# Mutating a nanobody against a DUF4336 protein

The starting design was a 126-residue nanobody against a DUF4336 domain-containing protein from Alphaproteobacteria. All structures and effects on binding here were computed, not measured.

Target sequence: MTSFIPYAPLNVPKPFGEDIWIVDGPEIRMDFGPGSFPFPTRMTVVRVDGALWIHSPIAPDEALFDAIDRLGTVAWLVAPNSIHYWYVADWQERYPGARTAAVPGLDTKAKRPFRIDAWLGDAIDGWPEPVDTILVPGTTVTEAVFFHRPSRTVLLTDLIENFEPQRARSALTRSIIRLAGVAHLRGRTPPDMRLTFWPKRSAVRAAVEGILDWDCERVVMAHGLPYDSGGAAELRRALGWAV

Starting nanobody: QVQLVESGGGLVQAGGSLRLSCAASGRIEDIKYMGWFRQAPGKEREIVGAIFRNGKRSYYADSVRGRVTISRDYAQNTVYLQMNSLKPEDTAVYYCAAGGRNSALDVGSEDGYAYWGQGTQVTVSS

Here is the predicted structure of the unmutated complex.
């Protein structure tokens, strides 16, 4: 039994905008010292001229791979922070011709090794033209944020969490979500994560100003309900602490 | 492939105002953001501020917040730096710079900028 009611169906690419799909994956548990917390997983797929760019690959599944193969040729695998890299190695095995981009430092921090072909934050040869990148630098976790220009979608990972409390099966989990302030309709940066950005607050402010400049329509994050409209206003509210 | 030309520098009295211009030409579609840097004698070059591609947001260094404004004229591909309440400490060569399409966004560091102008001198007298 999962801790959250899933966004069914799982492992199925769901259209989110022009040439962009979200794929909801199985729940995993993340350790936090003496305990753990359940997190539903999510991958985002962008297609540019038949080539697929895969953000935060989820657990391997044969039906998922078949569906991805029908969408196009996997060209890029993306590890957008030091947390959402776990399955990259499995996707490299399935798609050995794909290139992998990762946030800086992941070559030494990753507990499951994988090949890194490019560093997010640098100029990258062959990067999909309509995908813009901004790094939000942190002391514990740096997150790469992306903008897909054709669909006007901002891709976040953990920078905003937007859980629906009604999907949590236990009262304890619902209480944690509400106390952390990460409940939909007012998803936010978790308070403990905000503290880790403080030492680099000027660089974080610059990055968030760049993200807000995109004036997006849609927002997807790793955890919770995406915004399929009104994304610019939701980002201004959720990231206002940084500017 | 992108050329940047600054203008508008000169001598100004303390407390005065000055507007610098930066005209961009060439492959303007490659520009992600534009910034202004300055270098005072004997000091390292430092960020003043930046304006992002869509013009919806700007970034300003703490040392100049409230005294400067960056704006764009899209028809002329020109970025302006309006400086008010000028102080002798603002005396420097001011450089226009631009970040490329595939560059990491690091608006506070020279490394985030691929294209540079030649600079324009601003002198603030007491």
């Amino acid at each position: 039994m999962t801790s959250f009611i899933p966004y069914a169906p799982l492992n199925v690419p769901k259209p989110f905008g022009e040439d962009i799909w979200i794929v909801d994956g199985p729940e995993i548990r993340m350790d936090f010292g003496p305990g753990s917390f359940p997190f539903p997983t999510r991958m985002t797929v962008v297609r540019v001229d038949g080539a697929l760019w895969i953000h935060s690959p989820i657990a391997p599944d044969e039906a998922l791979f078949d569906a991805i193969d029908r969408l196009g040729t996997v060209a890029w695998l993306v590890a957008p922070n030091s947390i959402h890299y776990w399955y990259v190695a499995d996707w490299q095995e399935r798609y050995p011709g794909a290139r992998t981009a990762a946030v800086p430092g992941l070559d030494t921090k990753a507990k499951r090794p994988f090949r890194i072909d490019a560093w997010l934050g640098d100029a990258i040869d062959g990067w999909p033209e309509p995908v813009d990148t901004i790094l939000v630098p942190g002391t514990t976790v740096t997150e790469a944020v992306f903008f897909h220009r054709p669909s006007r979608t901002v891709l976040l990972t953990d920078l905003i969490e937007n859980f629906e409390p009604q999907r949590a099966r236990s009262a304890l989990t619902r209480s944690i979500i509400r106390l952390a302030g990460v409940a939909h309709l007012r998803g936010r940066t978790p308070p403990d994560m905000r503290l880790t950005f403080w030492p680099k607050r000027s660089a974080v402010r610059a990055a968030v100003e760049g993200i807000l400049d995109w004036d997006c329509e849609r927002v997807v994050m790793a955890h919770g309900l995406p915004y399929d409209s009104g994304g610019a206003a939701e980002l201004r509210r959720a990231l206002g602490w940084a500017v | 492939q992108v050329q940047l030309v600054e203008s508008g520098g000169g001598l100004v009295q303390a407390g005065g105002s000055l507007r610098l211009s930066c005209a961009a030409s060439g492959r303007i579609e490659d520009i992600k953001y534009m910034g202004w840097f300055r270098q005072a004698p004997g000091k390292e070059r430092e960020i003043v501020g930046a304006i992002f591609r869509n013009g919806k947001r700007s970034y300003y260094a703490d040392s100049v917040r409230g005294r400067v404004t960056i704006s764009r004229d899209y028809a002329q591909n020109t970025v302006y730096l309006q400086m008010n309440s000028l102080k002798p400490e603002d005396t420097a060569v001011y450089y226009c710079a631009a970040g490329g399409r595939n560059s990491a966004l690091d608006v506070g560091s020279e490394d985030g900028y691929a294209y540079w102008g030649q600079g324009t001198q601003v002198t603030v007298s007491s």

Numbering runs sequentially along each chain, not by an antibody scheme. The nanobody's CDR2 lay along a target helix, with F52 against E209, G210 and D213, and the backbone of residues 54 to 57 hydrogen-bonded to D213. Binder K56, R57 and D62 formed salt bridges with target D215, E209 and R205, respectively. CDR3 reached a target loop at G121 and A123, a strand at I134 and the helix at A206.

## Round 1: K56R and V107F

Due to K56R and V107F, the predicted interaction was badly undermined. Binder K56 had paired with target D215, and V107 had rested on target A206. The variant had no reliable pose, so its contacts are unknown. Phenylalanine may have been too bulky against the helix, but neither mutation was tested separately.

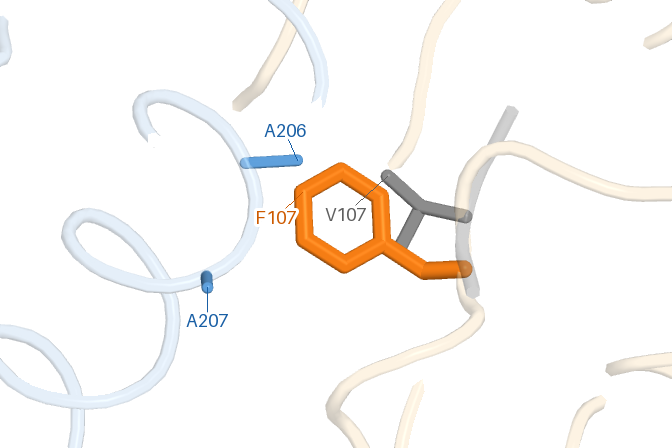
V107F overlaid on the earlier pose near A206 and A207, with the old side chain gray, the new one orange and target residues blue. These views use one predicted model apiece and draw its polar contacts as dashes; only those that persist from model to model count as bonds in the text.

## Round 2: S58A and L105M

The S58A/L105M variant was assessed next, and its predicted binding was much stronger than the starting design's. Binder position 58 only grazed target E209 either way, while CDR3's M105 lay against target I134 as leucine had. Flexible, unbranched methionine may fit that hydrophobic spot better, though the contacts don't explain the gain or apportion credit. Both mutations were carried forward.

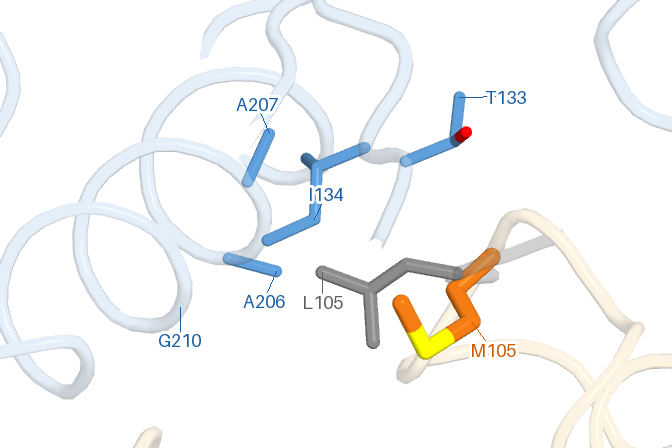
L105M with target T133, I134 and A206.

## Round 3: F52Y and A58G

Going by the prediction, the F52Y/A58G variant may well bind far less tightly than the running best. Binder Y52 kept phenylalanine's contacts and added a hydrogen bond to the backbone of target A206, while G58 still just brushed target E209. Burying a hydroxyl may have cost more than that bond returned, or glycine may have loosened CDR2.

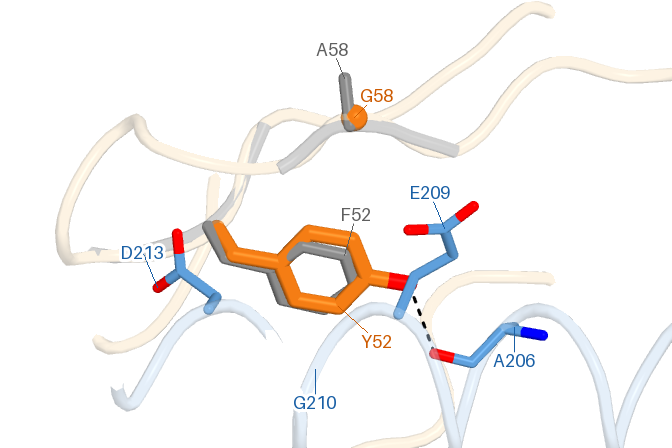
F52Y and A58G near target A206, E209, G210 and D213.

## Round 4: G55Q

One would expect the G55Q variant to bind much more weakly than the running best. Binder G55 had given a backbone hydrogen bond to target D213, and with glutamine no trustworthy pose emerged. This CDR2 turn probably needs glycine's small size or backbone freedom.

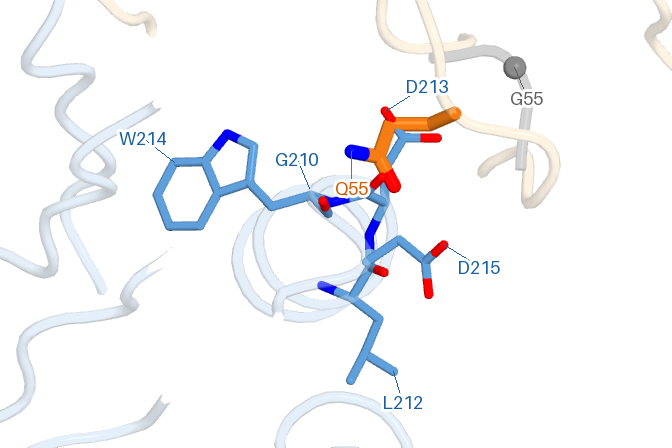
G55Q overlaid on the earlier pose near target D213, W214 and D215.

## Round 5: D106I

With D106I, the modelled interaction was reinforced. The CDR3 aspartate had made no lasting target contact, whereas isoleucine settled against target L135, and binder M105 gained a backbone hydrogen bond to that same residue. A hydrophobic side chain plausibly suited the leucine and helped anchor CDR3 along the strand. This became the running best.

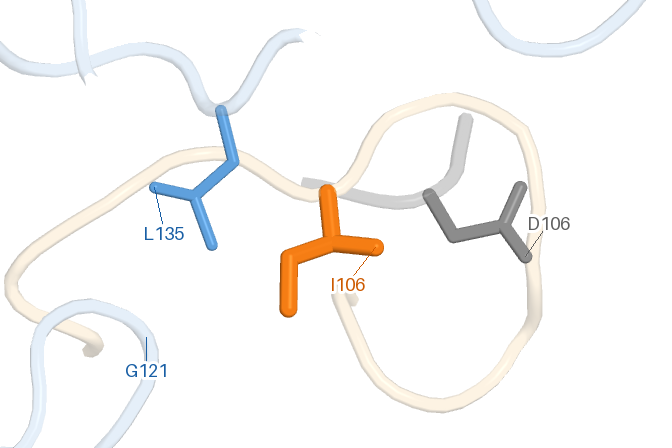
D106I with target G121 and L135.

## Round 6: R53Q and K56R

For R53Q with K56R, predicted binding was far weaker than that of the running best. Binder R53 had bridged to target D132, despite lying near the positive target R149. Glutamine lost that bridge and only skimmed target D213. Binder R56 kept the D215 bridge and added contacts with D213, but binder S103 lost its hydrogen bond to target T133. Both variants containing K56R fared badly, though it was never isolated.

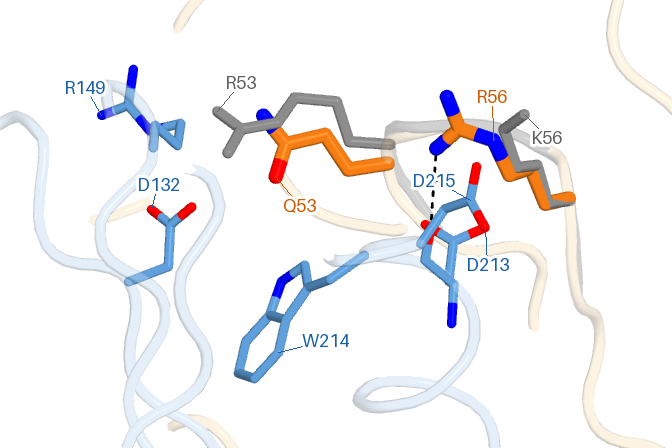
R53Q and K56R with target D132, R149, D213 and D215.

## Round 7: S103R and A114D

The S103R/A114D variant was predicted to bind more tightly than the running best. In CDR3, R103 kept a hydrogen bond to the backbone of target G121 and leaned on A123, giving up serine's contacts with D122, I124 and T133. Binder N102 traded its G121 and D122 contacts for a backbone bond with target I124, and binder I106 reached G121.

Binder position 114 made no stable contact before or after. The rearranged loop may explain the gain, but the mutations weren't separated. Both were kept.

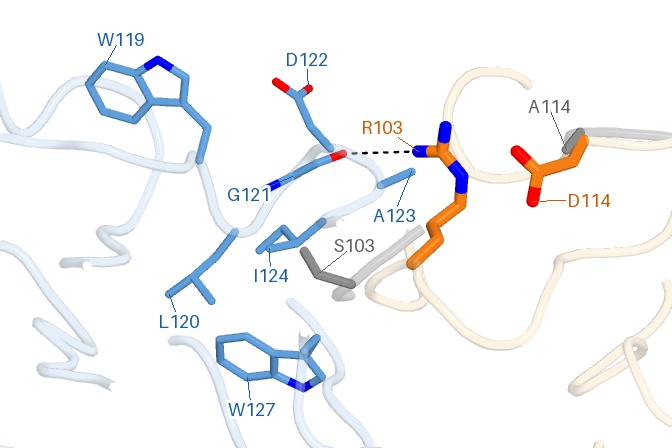
S103R and A114D, with target G121, D122, A123 and I124.

## Round 8: N102S

N102S would be expected to bind more weakly than the running best. Binder S102 retained the backbone bond with target I124, so the contacts offer no explanation. Asparagine may simply support the loop's shape better.

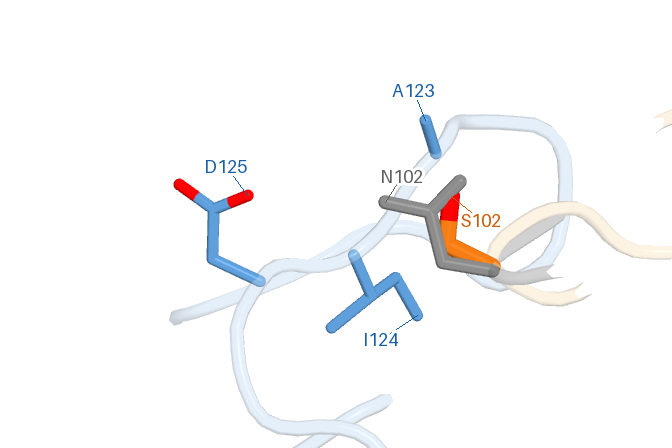
N102S beside target A123, I124 and D125.

## Round 9: N102S and M105Y

Due to N102S and M105Y, the computed interaction was severely undermined. Binder S102 touched target A123 instead of bonding to I124. Binder Y105 still met target I134 but lost methionine's backbone bonds to T133 and L135, and binder I106 left L135. Binder R53 regained its bridge to target D132, apparently without compensating. The drop exceeded that of N102S alone, which suggests tyrosine added to it.

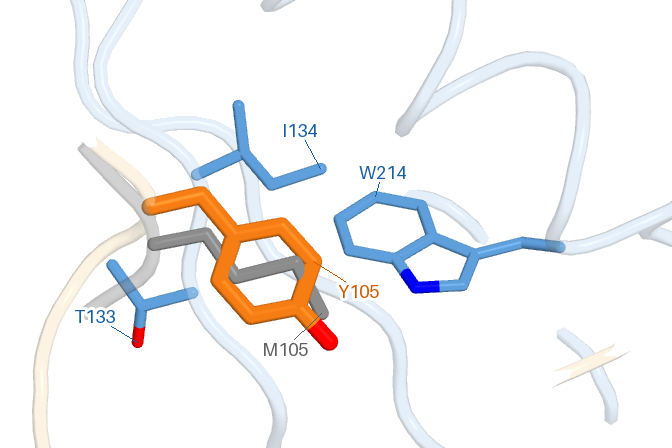
M105Y with target T133, I134 and W214.

## Round 10: R53S and N102S

Here the variant was R53S/N102S, and its predicted binding was weaker than the running best's. Binder S53 removed a positive charge from beside target R149 and hardly reached D213, while S102 kept its bond to target I124. N102S alone had fared similarly, so relieving that possible repulsion brought no evident rescue.

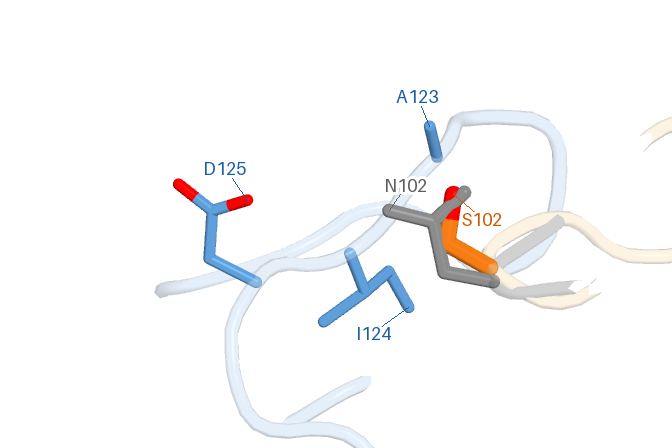
N102S near target A123, I124 and D125.

## Round 11: G100R and M105Y

As modelled, G100R with M105Y may well bind much less tightly than the running best. CDR3 position 100 had no consistent target contact as either residue. Binder Y105 only grazed the target strand from T133 to L135, losing both backbone bonds. Binder R53 replaced K32 as the partner of target D132. The loosened strand contact is a plausible cause, though R100 could have contributed.

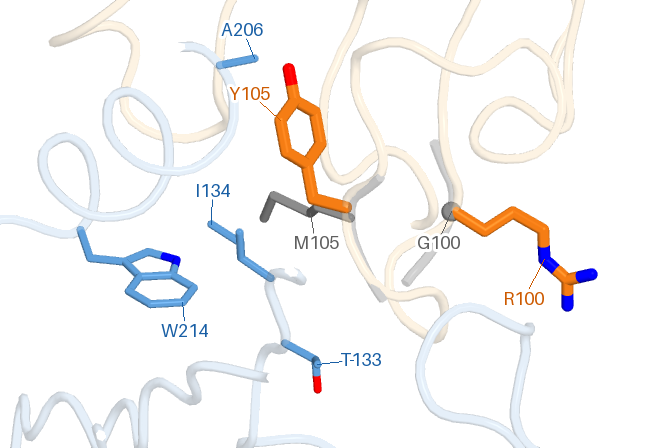
G100R and M105Y, with target T133, I134, A206 and W214.

## Round 12: R57Y and V107I

One would expect R57Y/V107I to bind far more weakly than the running best. Binder Y57 preserved arginine's packing and backbone bond but could not form its salt bridge with target E209, and binder Y59 lost contact with E209 too. Binder I107 sat on target A206 as valine had. The lost charge pair is the likelier culprit, although isoleucine's extra bulk can't be excluded.

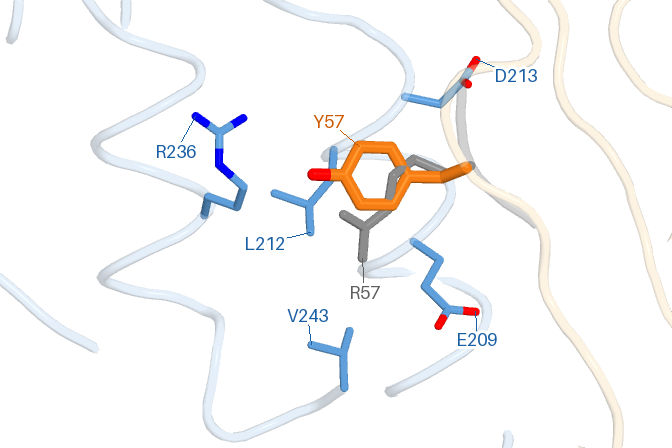
R57Y with target E209, L212 and D213.

## Round 13: R53S and M105Y

With R53S and M105Y, the predicted interaction was greatly weakened. Binder S53 gained a backbone bond to target D213, and binder N54 and Y59 gained hydrogen bonds to target W214 and S202, respectively. Binder Y105, however, kept only the L135 backbone bond, losing T133 and I134. The extra bonds seemingly couldn't offset a poorer fit at the strand.

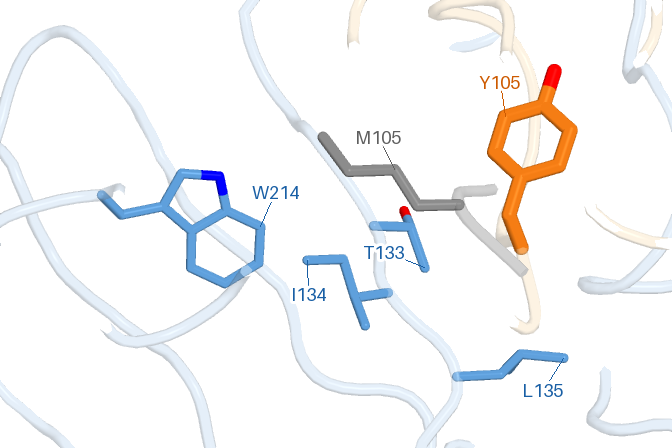
M105Y with target T133, I134 and L135.

## Round 14: M105Y

This time M105Y was assessed by itself, and its modelled binding was far weaker than the running best's. Tyrosine held on to target T133 and I134 but lost the L135 bond, and binder R103 lost its bond to target G121. This mutation was therefore enough for a large drop, and probably drove those in rounds 9, 11 and 13.

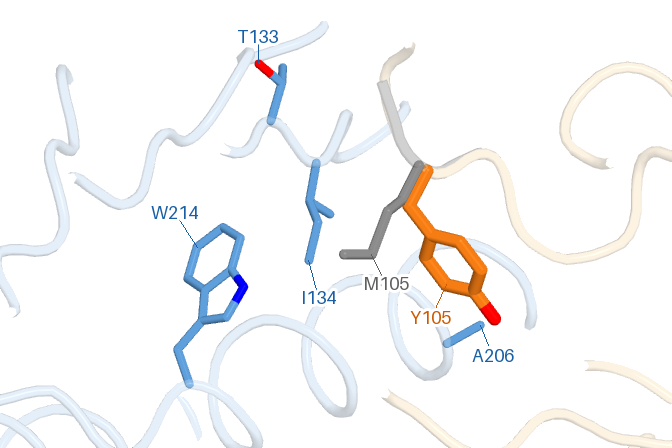
M105Y with target T133, I134, A206 and W214.

## Round 15: M105F

Taken alone, M105F was predicted to bind much less tightly than the running best. Phenylalanine kept both backbone bonds and the packing on target I134, so lost contacts don't account for the result. Since it lacks tyrosine's hydroxyl, the shared problem is probably the rigid, bulky ring.

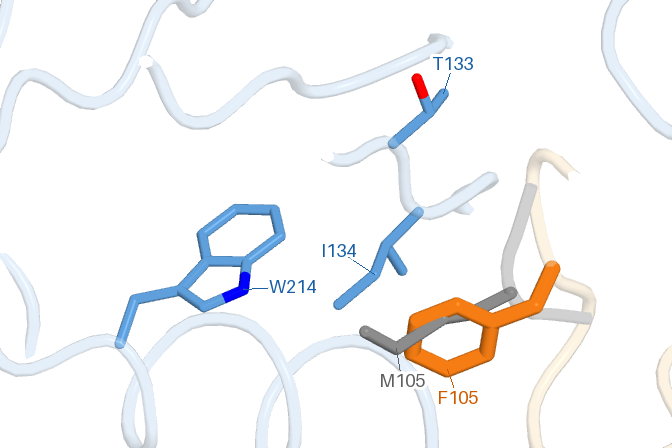
M105F with target T133, I134 and W214.

## Round 16: F52H and Y59W

One would expect F52H/Y59W to bind far more weakly than the running best. Both binder positions had rested on the target helix, with Y59 covering R205, A206 and E209, and the variant could not be placed with confidence. Histidine's polarity or tryptophan's size could each have spoiled the fit.

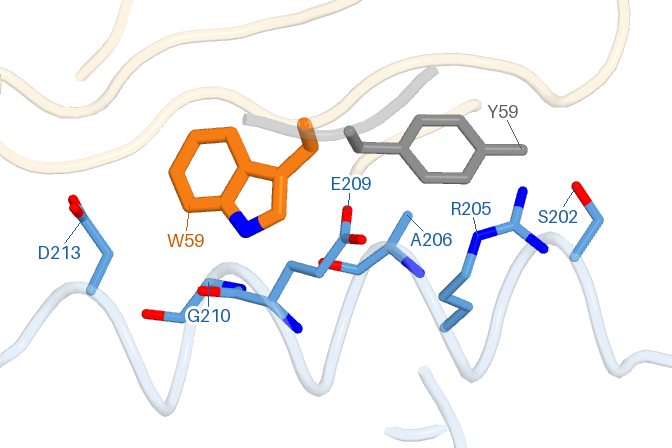
Y59W near target R205, A206 and E209.

## What the predictions favor

The best design overall came from round 7, carrying S58A, S103R, L105M, D106I and A114D. It had a confidently modelled interface and was predicted to bind far better than the start.

Final nanobody: QVQLVESGGGLVQAGGSLRLSCAASGRIEDIKYMGWFRQAPGKEREIVGAIFRNGKRAYYADSVRGRVTISRDYAQNTVYLQMNSLKPEDTAVYYCAAGGRNRAMIVGSEDGYDYWGQGTQVTVSS

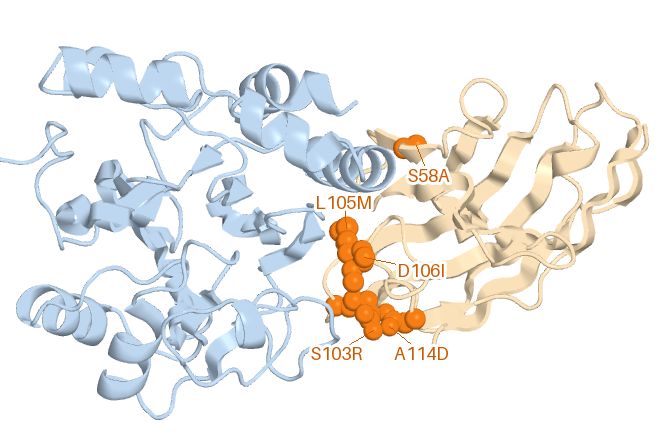
The final complex, with the target pale blue, the binder pale orange and mutated side chains as orange spheres.

Along the target helix, the predictions favor glycine at binder position 55, in the turn that grips D213, and complementary charges: binder K56, R57 and D62 opposite target D215, E209 and R205. They also support keeping the aromatic F52 and Y59 and the compact V107, though these, like K56 and R57, were changed only in paired mutations, and D62 was never varied.

At the target strand, they favor a flexible, nonaromatic hydrophobe such as methionine at binder 105, with its backbone bonded to T133 and L135, and isoleucine over aspartate at 106. Beside the target loop, asparagine is preferred to serine at binder 102, and R103 belonged to a favorable pair.

The clearest things to avoid are aromatic rings at 105 and glutamine at 55. Extra hydrogen bonds were no guarantee either, since several variants gained them and were still predicted to bind much more weakly.